Nanobody designs against a RapH N-terminal domain-containing protein

The target is a RapH N-terminal domain-containing protein from Bacillus altitudinis, and the sequence used may be just one domain of it. The site is mostly helical, with a short acidic loop.

Target sequence: MASIPSPVVAIKINEWYKHIKRFNVKEAQKLREEVRKEINVMEEDEQAVLYFQLMEFRHQLMTDYVQPSKEPLEKSDYLKAIEGQGKKMSAIILF

Starting nanobody (VHH): DVQLQASGGGSVQAGGSLRLSCVASQNISSFRSVGWYRQVPGSQRERVALIIRGLIMYAGSVEGRFTISRDNAKNSIYLQMNNLKPEDSAVYYCRARDGKSYWGQGTQVTVSS

Co-folded model of the target and the binder:
Amino acid sequence: MASIPSPVVAIKINEWYKHIKRFNVKEAQKLREEVRKEINVMEEDEQAVLYFQLMEFRHQLMTDYVQPSKEPLEKSDYLKAIEGQGKKMSAIILF
Amino acid sequence: DVQLQASGGGSVQAGGSLRLSCVASQNISSFRSVGWYRQVPGSQRERVALIIRGLIMYAGSVEGRFTISRDNAKNSIYLQMNNLKPEDSAVYYCRARDGKSYWGQGTQVTVSS
Repeated sequence: MASIPSPVVAIKINEWYKHIKRFNVKEAQKLREEVRKEINVMEEDEQAVLYFQLMEFRHQLMTDYVQPSKEPLEKSDYLKAIEGQGKKMSAIILF
Repeated sequence: DVQLQASGGGSVQAGGSLRLSCVASQNISSFRSVGWYRQVPGSQRERVALIIRGLIMYAGSVEGRFTISRDNAKNSIYLQMNNLKPEDSAVYYCRARDGKSYWGQGTQVTVSS
């Protein structure tokens, strides 16, 4: 029954973000795949889920910048929801 | 104190669809999260879909094929499963959580190739 603690996953999301900011695409993709597996067995934590989903969006922006697609980047339902929730959710991103 | 009754499982061929339903014995519209999990015998139960506060999350393996929803008027949680694959075969459990977790009894989904 043991799940992965959400802080452990959040730390890995932080490392993923460092590679996104530096455009280390290969390393960012590797960490993204690791986080995607761990988030499925992580304890429920709404802040960690939000952080993960925002990082997925940032990752997509990075890949679109280096290899632009003709298809527009679509917002997920969660991005639409956080845009309506205001500044509280933005504070999670600064972590 | 809250009982969840899962239904809608069954046997389908690959490429088919199923809709799982989960009815709560009490009002759960204010609960922090609702979700669907699945388990194959001998493996860890894994999260498949989650609504947590207003955020919806899916396991990568089902993204684009499965859709979680809720109907507060019917006090129900749903999982629409499309383009089913043999690896989706499992017992599916609904969960509702607000501090304490409540689980449904499970419904078997079997996808044959």

Residues are numbered sequentially along each chain, not by an antibody scheme. All structures here are computer models, and every effect on binding is predicted from them rather than measured.

In the starting design, the binder's CDR2 lies against the target's Ile39, Glu46, Val49, Leu50 and Phe52. Binder residues Ser33, Tyr37, Leu50, Arg95 and Arg97 surround the target's Glu44, while framework Arg47 hydrogen bonds to nearby target backbone. Each design below is made from the running best and compared with it.

1. With leucine in place of the binder's Ile52, in CDR2, the design is predicted to bind better. Isoleucine rests on the target's Glu46 and Val49, whereas leucine lies along Glu44, Asp45 and Glu46. The binder's Arg32 gains a salt bridge to target Glu46 and a hydrogen bond to the Glu44 backbone, and binder Leu55 reaches Glu46, although Tyr37 loses its bond to Glu44. Moving the side chain's branch point outward may seat the binder better against the acidic loop. This becomes the running best.

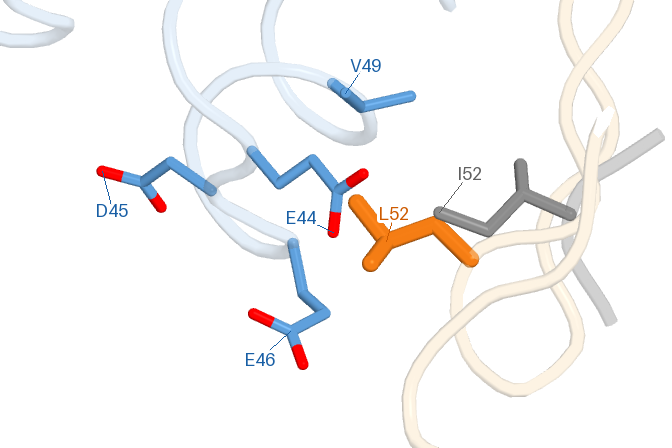
Leucine in place of Ile52, with the old side chain gray, the new one orange and target Glu44, Asp45, Glu46 and Val49 blue. The close-ups each come from a single predicted structure, whose polar contacts are dashed; the text follows the consensus of the predictions, so the two can differ.

2. Tyrosine replaces the binder's Arg32 in CDR1, and histidine replaces Arg95 in CDR3. Predicted affinity is far lower, and the model finds no reliable binding position. The arginines form salt bridges with the target's Glu46 and Glu44, respectively. Losing two positive charges beside these acids is a likely cause, though the swaps cannot be judged separately.

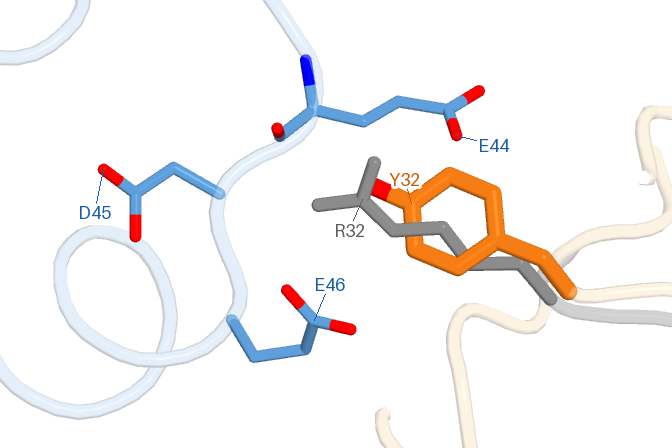
Tyrosine in place of Arg32, laid onto the earlier pose near target Glu44, Asp45 and Glu46.

3. Phenylalanine in place of the binder's Leu52 is predicted to bind far worse. Leucine fits along the target's Glu44 to Glu46, but the variant has no dependable placement. Both side chains are hydrophobic, so the ring's bulk or flat shape is probably the difficulty.

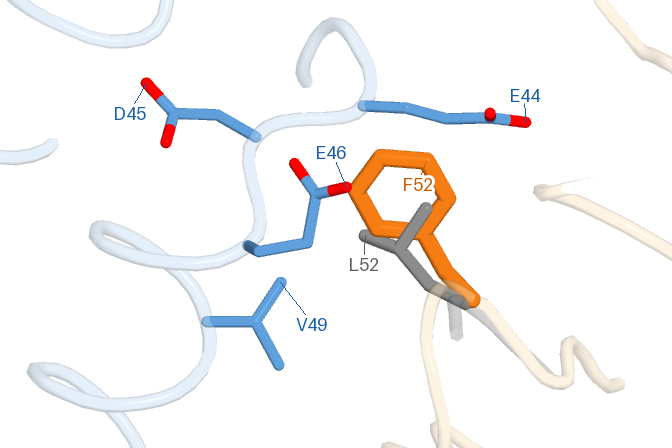
Phenylalanine in place of Leu52, overlaid on the earlier pose beside target Glu44 to Glu46 and Val49.

4. This design has aspartate in place of the binder's Ser33, in CDR1, and arginine in place of Leu55, in CDR2. It is predicted to bind far worse, and its position on the target is uncertain. Serine hydrogen bonds to target Glu44, which an aspartate could repel. Leucine covers target Glu46, Val49 and Leu50, a largely nonpolar patch where arginine's charge may be hard to bury. Either swap could be responsible.

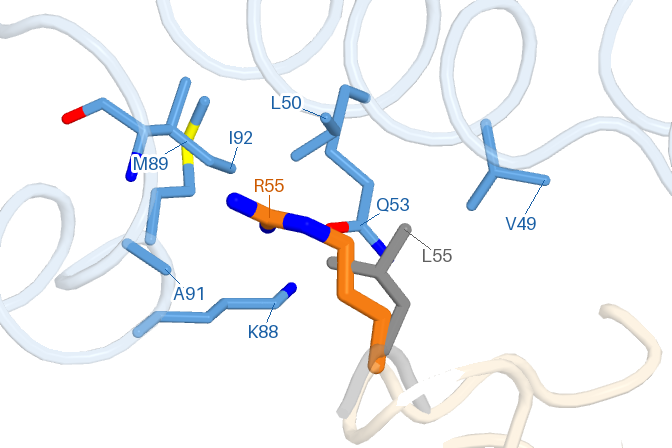
Arginine in place of Leu55, laid onto the earlier pose near target Val49, Leu50 and Gln53.

5. With aspartate alone in place of the binder's Leu55, predicted affinity is far lower. No convincing complex emerges. A short, charged side chain would give up leucine's hydrophobic contact with target Val49 and Leu50 and bring an acid close to target Glu46, which plausibly explains the loss.

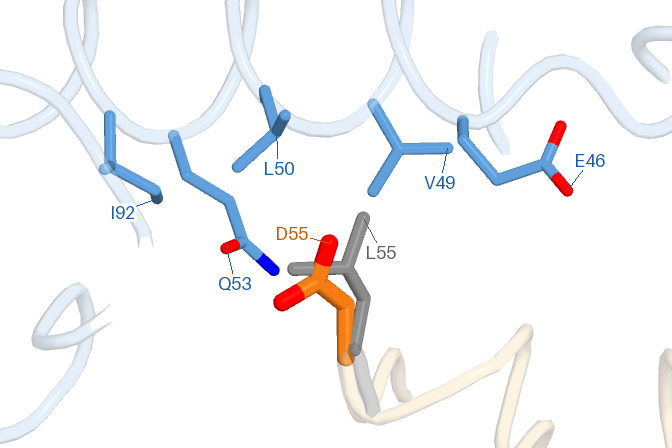
Aspartate in place of Leu55, overlaid on the earlier pose near target Glu46, Val49 and Leu50.

6. Histidine takes the place of the binder's Leu52, and the design is predicted to bind far worse. The model cannot settle on an arrangement to replace leucine's fit along target Glu44 to Glu46. A polar ring fares like the nonpolar one, suggesting that this spot suits a compact aliphatic shape.

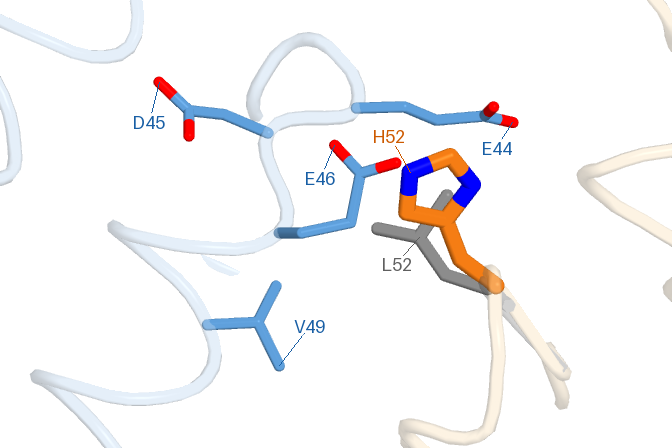
Histidine in place of Leu52, laid onto the earlier pose beside target Glu44 to Glu46 and Val49.

7. Proline in place of the binder's Ser33, together with histidine in place of Leu55, is predicted to bind worse. Proline touches target Glu44 but cannot supply serine's hydrogen bond. The binder shifts, and histidine meets target Ile39, Val49 and Phe52, where leucine met Glu46, Val49 and Leu50. Binder Arg32 and Leu52 lose contacts with Glu44, Arg32 settles against Glu46, and a backbone hydrogen bond to target Gln53 passes from binder Ile56 to Arg53. The looser hold on Glu44 and the polar ring among hydrophobic residues may both contribute.

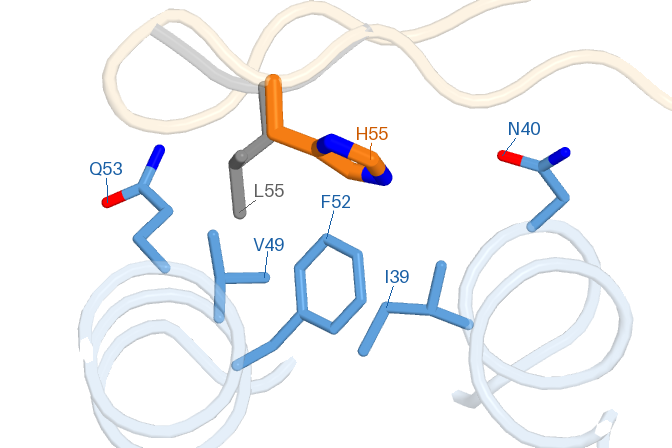
Histidine in place of Leu55, with the old binder laid onto the new pose near target Ile39, Val49 and Phe52.

8. With valine in place of the binder's Arg53, in CDR2, predicted affinity is higher. Arginine lies against target Glu46 and forms a salt bridge with it. Valine gives up the bridge but contacts Glu46, Val49 and Leu50, and its backbone hydrogen bonds to target Gln53. As the binder shifts, its Leu55 trades target Glu46 and Leu50 for Ile39 and Phe52. Binder Arg32 loses its bond to the Glu44 backbone but now lies against Glu46, keeping that salt bridge. With the acid still paired, wider hydrophobic coverage seems worth more than a second charge. This is the new running best.

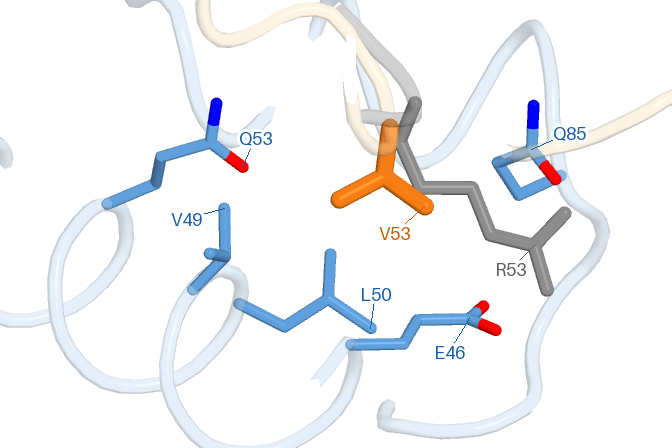
Valine in place of Arg53, with the old binder laid onto the new pose near target Glu46, Val49, Leu50 and Gln53.

9. The swaps are valine in place of the binder's Arg32 and phenylalanine in place of Arg97, in CDR3. The design is predicted to bind far worse and has no trustworthy placement. Arg32 pairs with target Glu46 and touches Gln85, while Arg97 pairs with Glu44. Nonpolar replacements can make neither salt bridge, which again suggests that these acids need positive partners, without showing which matters more.

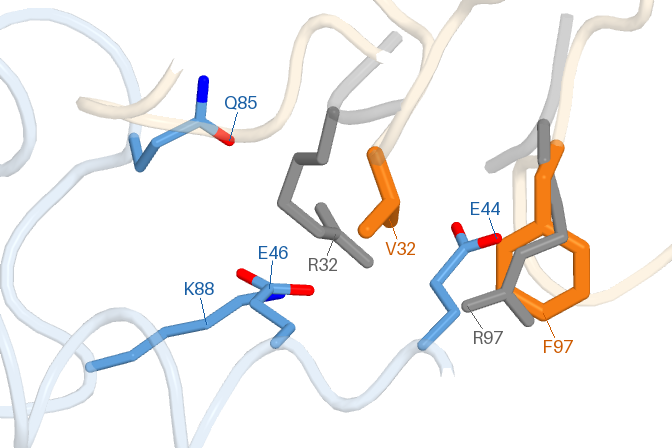
Valine and phenylalanine in place of Arg32 and Arg97, overlaid on the earlier pose near target Glu44, Glu46 and Gln85.

10. Phenylalanine in place of the binder's Leu50, in CDR2, gives far lower predicted affinity. The ring rests on target Glu44 as leucine does. Binder Met57 gains contact with target Ile39, but Val53 loses its backbone bond to target Gln53. The larger side chain may nudge CDR2 out of position, though these small changes do not fully explain so large a drop.

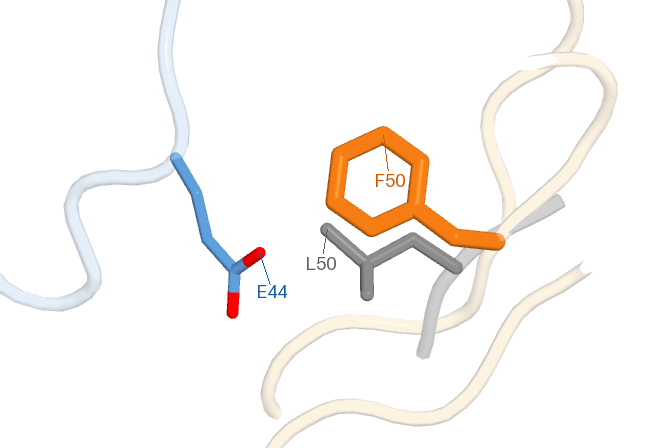
Phenylalanine in place of the binder's Leu50, beside target Glu44.

11. Valine replaces the binder's Ser33, and serine replaces Met57 in CDR2. This design is predicted to bind far worse, with no well-defined complex. Valine lacks the hydroxyl that bonds to target Glu44, and serine may be too short to cover target Asn40 as methionine does. The two effects cannot be separated.

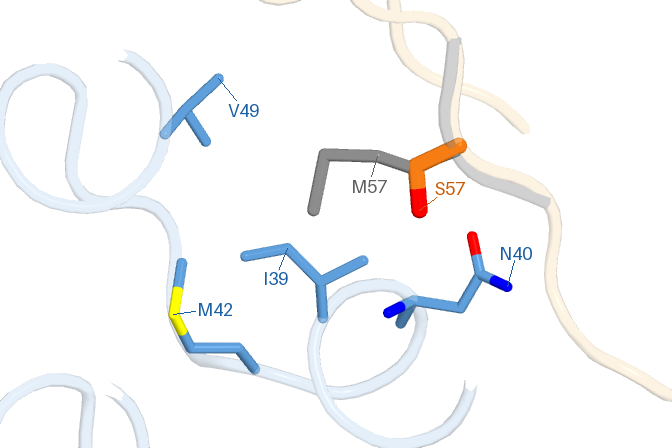
Serine in place of Met57, laid onto the earlier pose near target Ile39, Asn40 and Met42.

12. With leucine in place of the binder's Val53 and arginine in place of Ile56, both in CDR2, the design is predicted to bind better. Leucine keeps the contacts with target Glu46 and Leu50 and the backbone bond to Gln53, but not the contact with Val49. Position 56 only grazes target Asn40, before and after. Leucine may fill its space better, or arginine may complement the site's negative charge, but the contacts do not explain the gain. Both swaps pass into the running best.

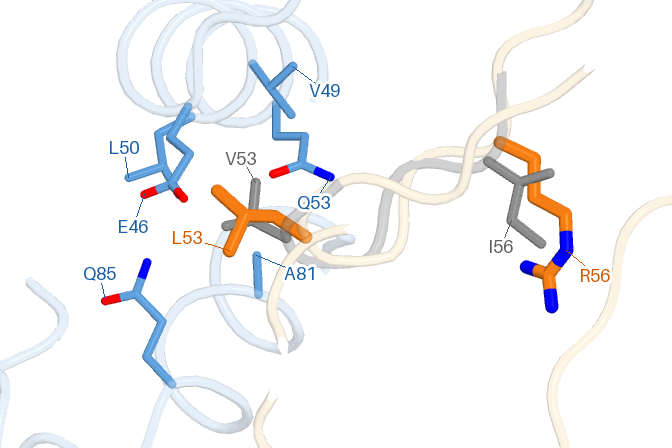
Leucine and arginine in place of Val53 and Ile56, with target Glu46, Val49, Leu50 and Gln53.

13. Arginine in place of the binder's Leu50 is predicted to bind far worse. Leucine sits against target Glu44, and the variant cannot be placed with confidence. A positive charge might seem welcome here, but binder Arg95 and Arg97 already pair with that acid. As with phenylalanine, the side chain may simply be too large.

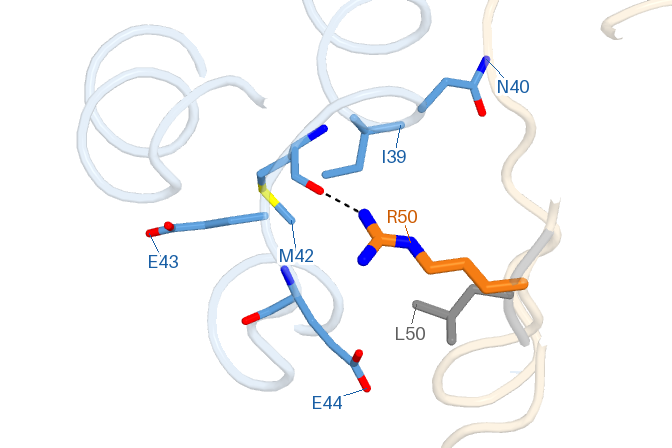
Arginine in place of the binder's Leu50, near target Met42, Glu43 and Glu44.

14. Tryptophan replaces the binder's Val34, in CDR1, and lysine replaces Met57. Predicted affinity is far lower, and the binding position is unresolved. Valine has no consistent target contact, so a large ring there might disturb the nanobody's own fold. Lysine puts a charge where methionine lies against target Asn40. Either change could account for the result.

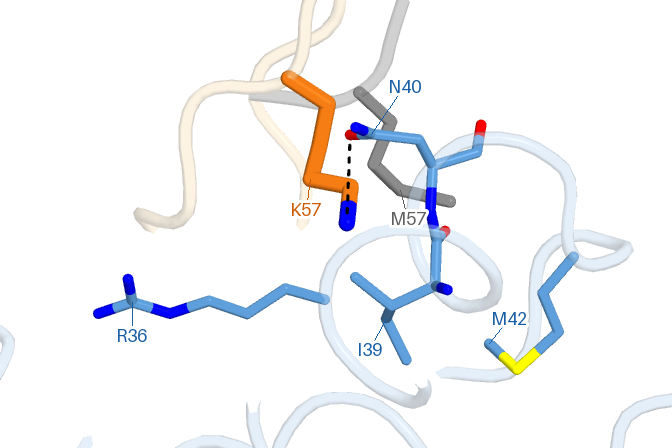
Lysine in place of Met57, near target Arg36, Ile39, Asn40 and Met42.

15. With aspartate in place of the binder's Ser33 as the only swap, the design is predicted to bind far worse. No reliable complex is found. Serine can donate a hydrogen bond to target Glu44, whereas a charged aspartate cannot and would probably repel it. Proline and valine, tried alongside other swaps, also lack this donor.

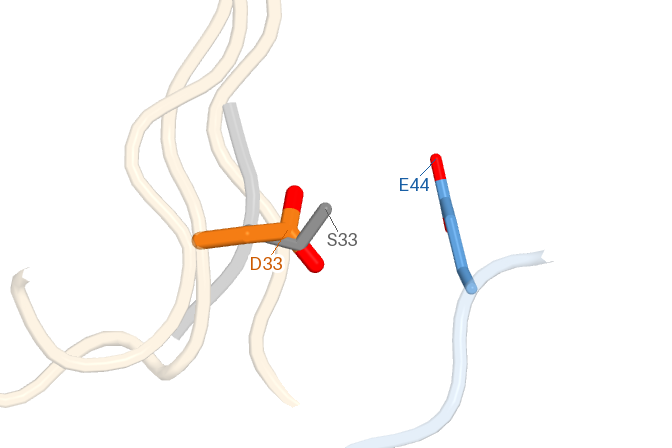
Aspartate in place of Ser33, beside target Glu44.

16. This design has phenylalanine in place of the binder's Tyr58, in CDR2, and serine in place of Arg95. Its predicted affinity is far lower. Position 58 keeps its backbone hydrogen bond to target Asn40. Serine makes no lasting target contact, so Arg95's salt bridge to Glu44 disappears, and binder Leu52 loses touch with target Glu46. The missing bridge is the likelier cause, though neither swap is tested alone.

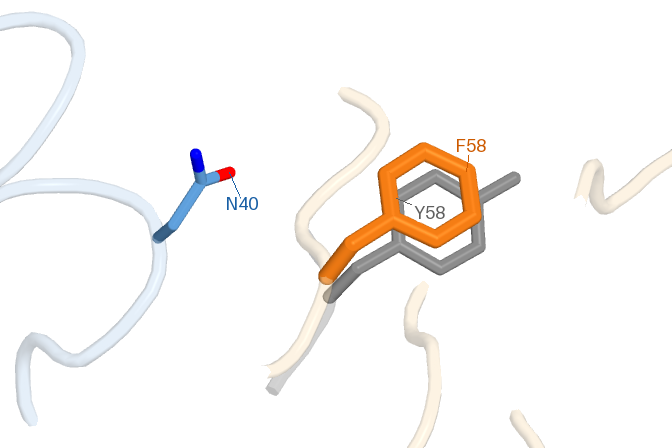
Phenylalanine in place of Tyr58, beside target Asn40.

17. With lysine in place of the binder's Tyr58 and tyrosine in place of Arg95, the design is predicted to bind far worse. Lysine only brushes target Asn40, and the backbone bond is gone. Tyr95 lies against target Glu44 and hydrogen bonds to it, while binder Arg32 gains a bond to target Gln85. These neutral contacts apparently cannot make up for losing both the salt bridge and the Asn40 bond.

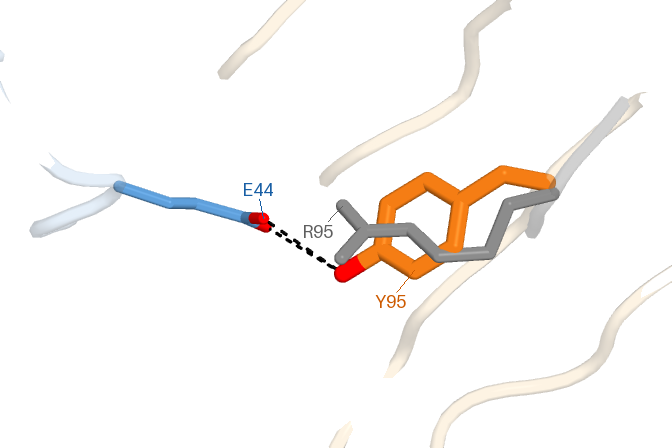
Tyrosine in place of Arg95, beside target Glu44.

The best design overall is design 12, with leucine in place of Ile52, leucine in place of Arg53 and arginine in place of Ile56. It is predicted to bind far better than the starting nanobody, and its interface is modelled with confidence.

Final sequence: DVQLQASGGGSVQAGGSLRLSCVASQNISSFRSVGWYRQVPGSQRERVALILLGLRMYAGSVEGRFTISRDNAKNSIYLQMNNLKPEDSAVYYCRARDGKSYWGQGTQVTVSS

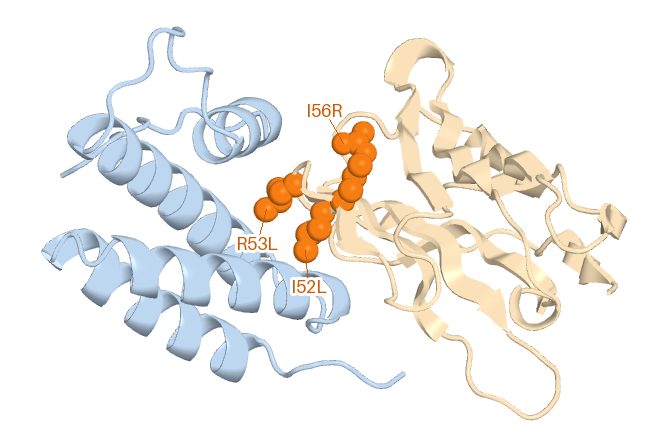
The final complex, with the target pale blue, the binder pale orange and the side chains that differ from the start as orange spheres.

The predictions favor a binder that meets the target's acids with positive charge and its nonpolar helical surface with aliphatic side chains. Target Glu44 is the center of the interface, taking salt bridges from binder Arg95 and Arg97 and a hydrogen bond from Ser33, while target Glu46 pairs with binder Arg32. Every design that removes one of these three arginines is predicted to bind far worse, although each also carries another swap.

In CDR2, the predictions favor leucine at binder positions 50 and 52, against the acidic loop. They favor valine or leucine at 53, over target Glu46 and Leu50, and leucine at 55, against target Ile39, Val49 and Phe52. Binder Arg47, Met57 and Tyr58 hold the region around target Asn40 and are reasonable to keep, though none is tested alone. Arginine at 56 is accepted, with no benefit of its own established.

The clearest things to avoid, by these predictions, are aspartate at binder positions 33 and 55, rings at 52, and bulky side chains at 50, even positively charged ones.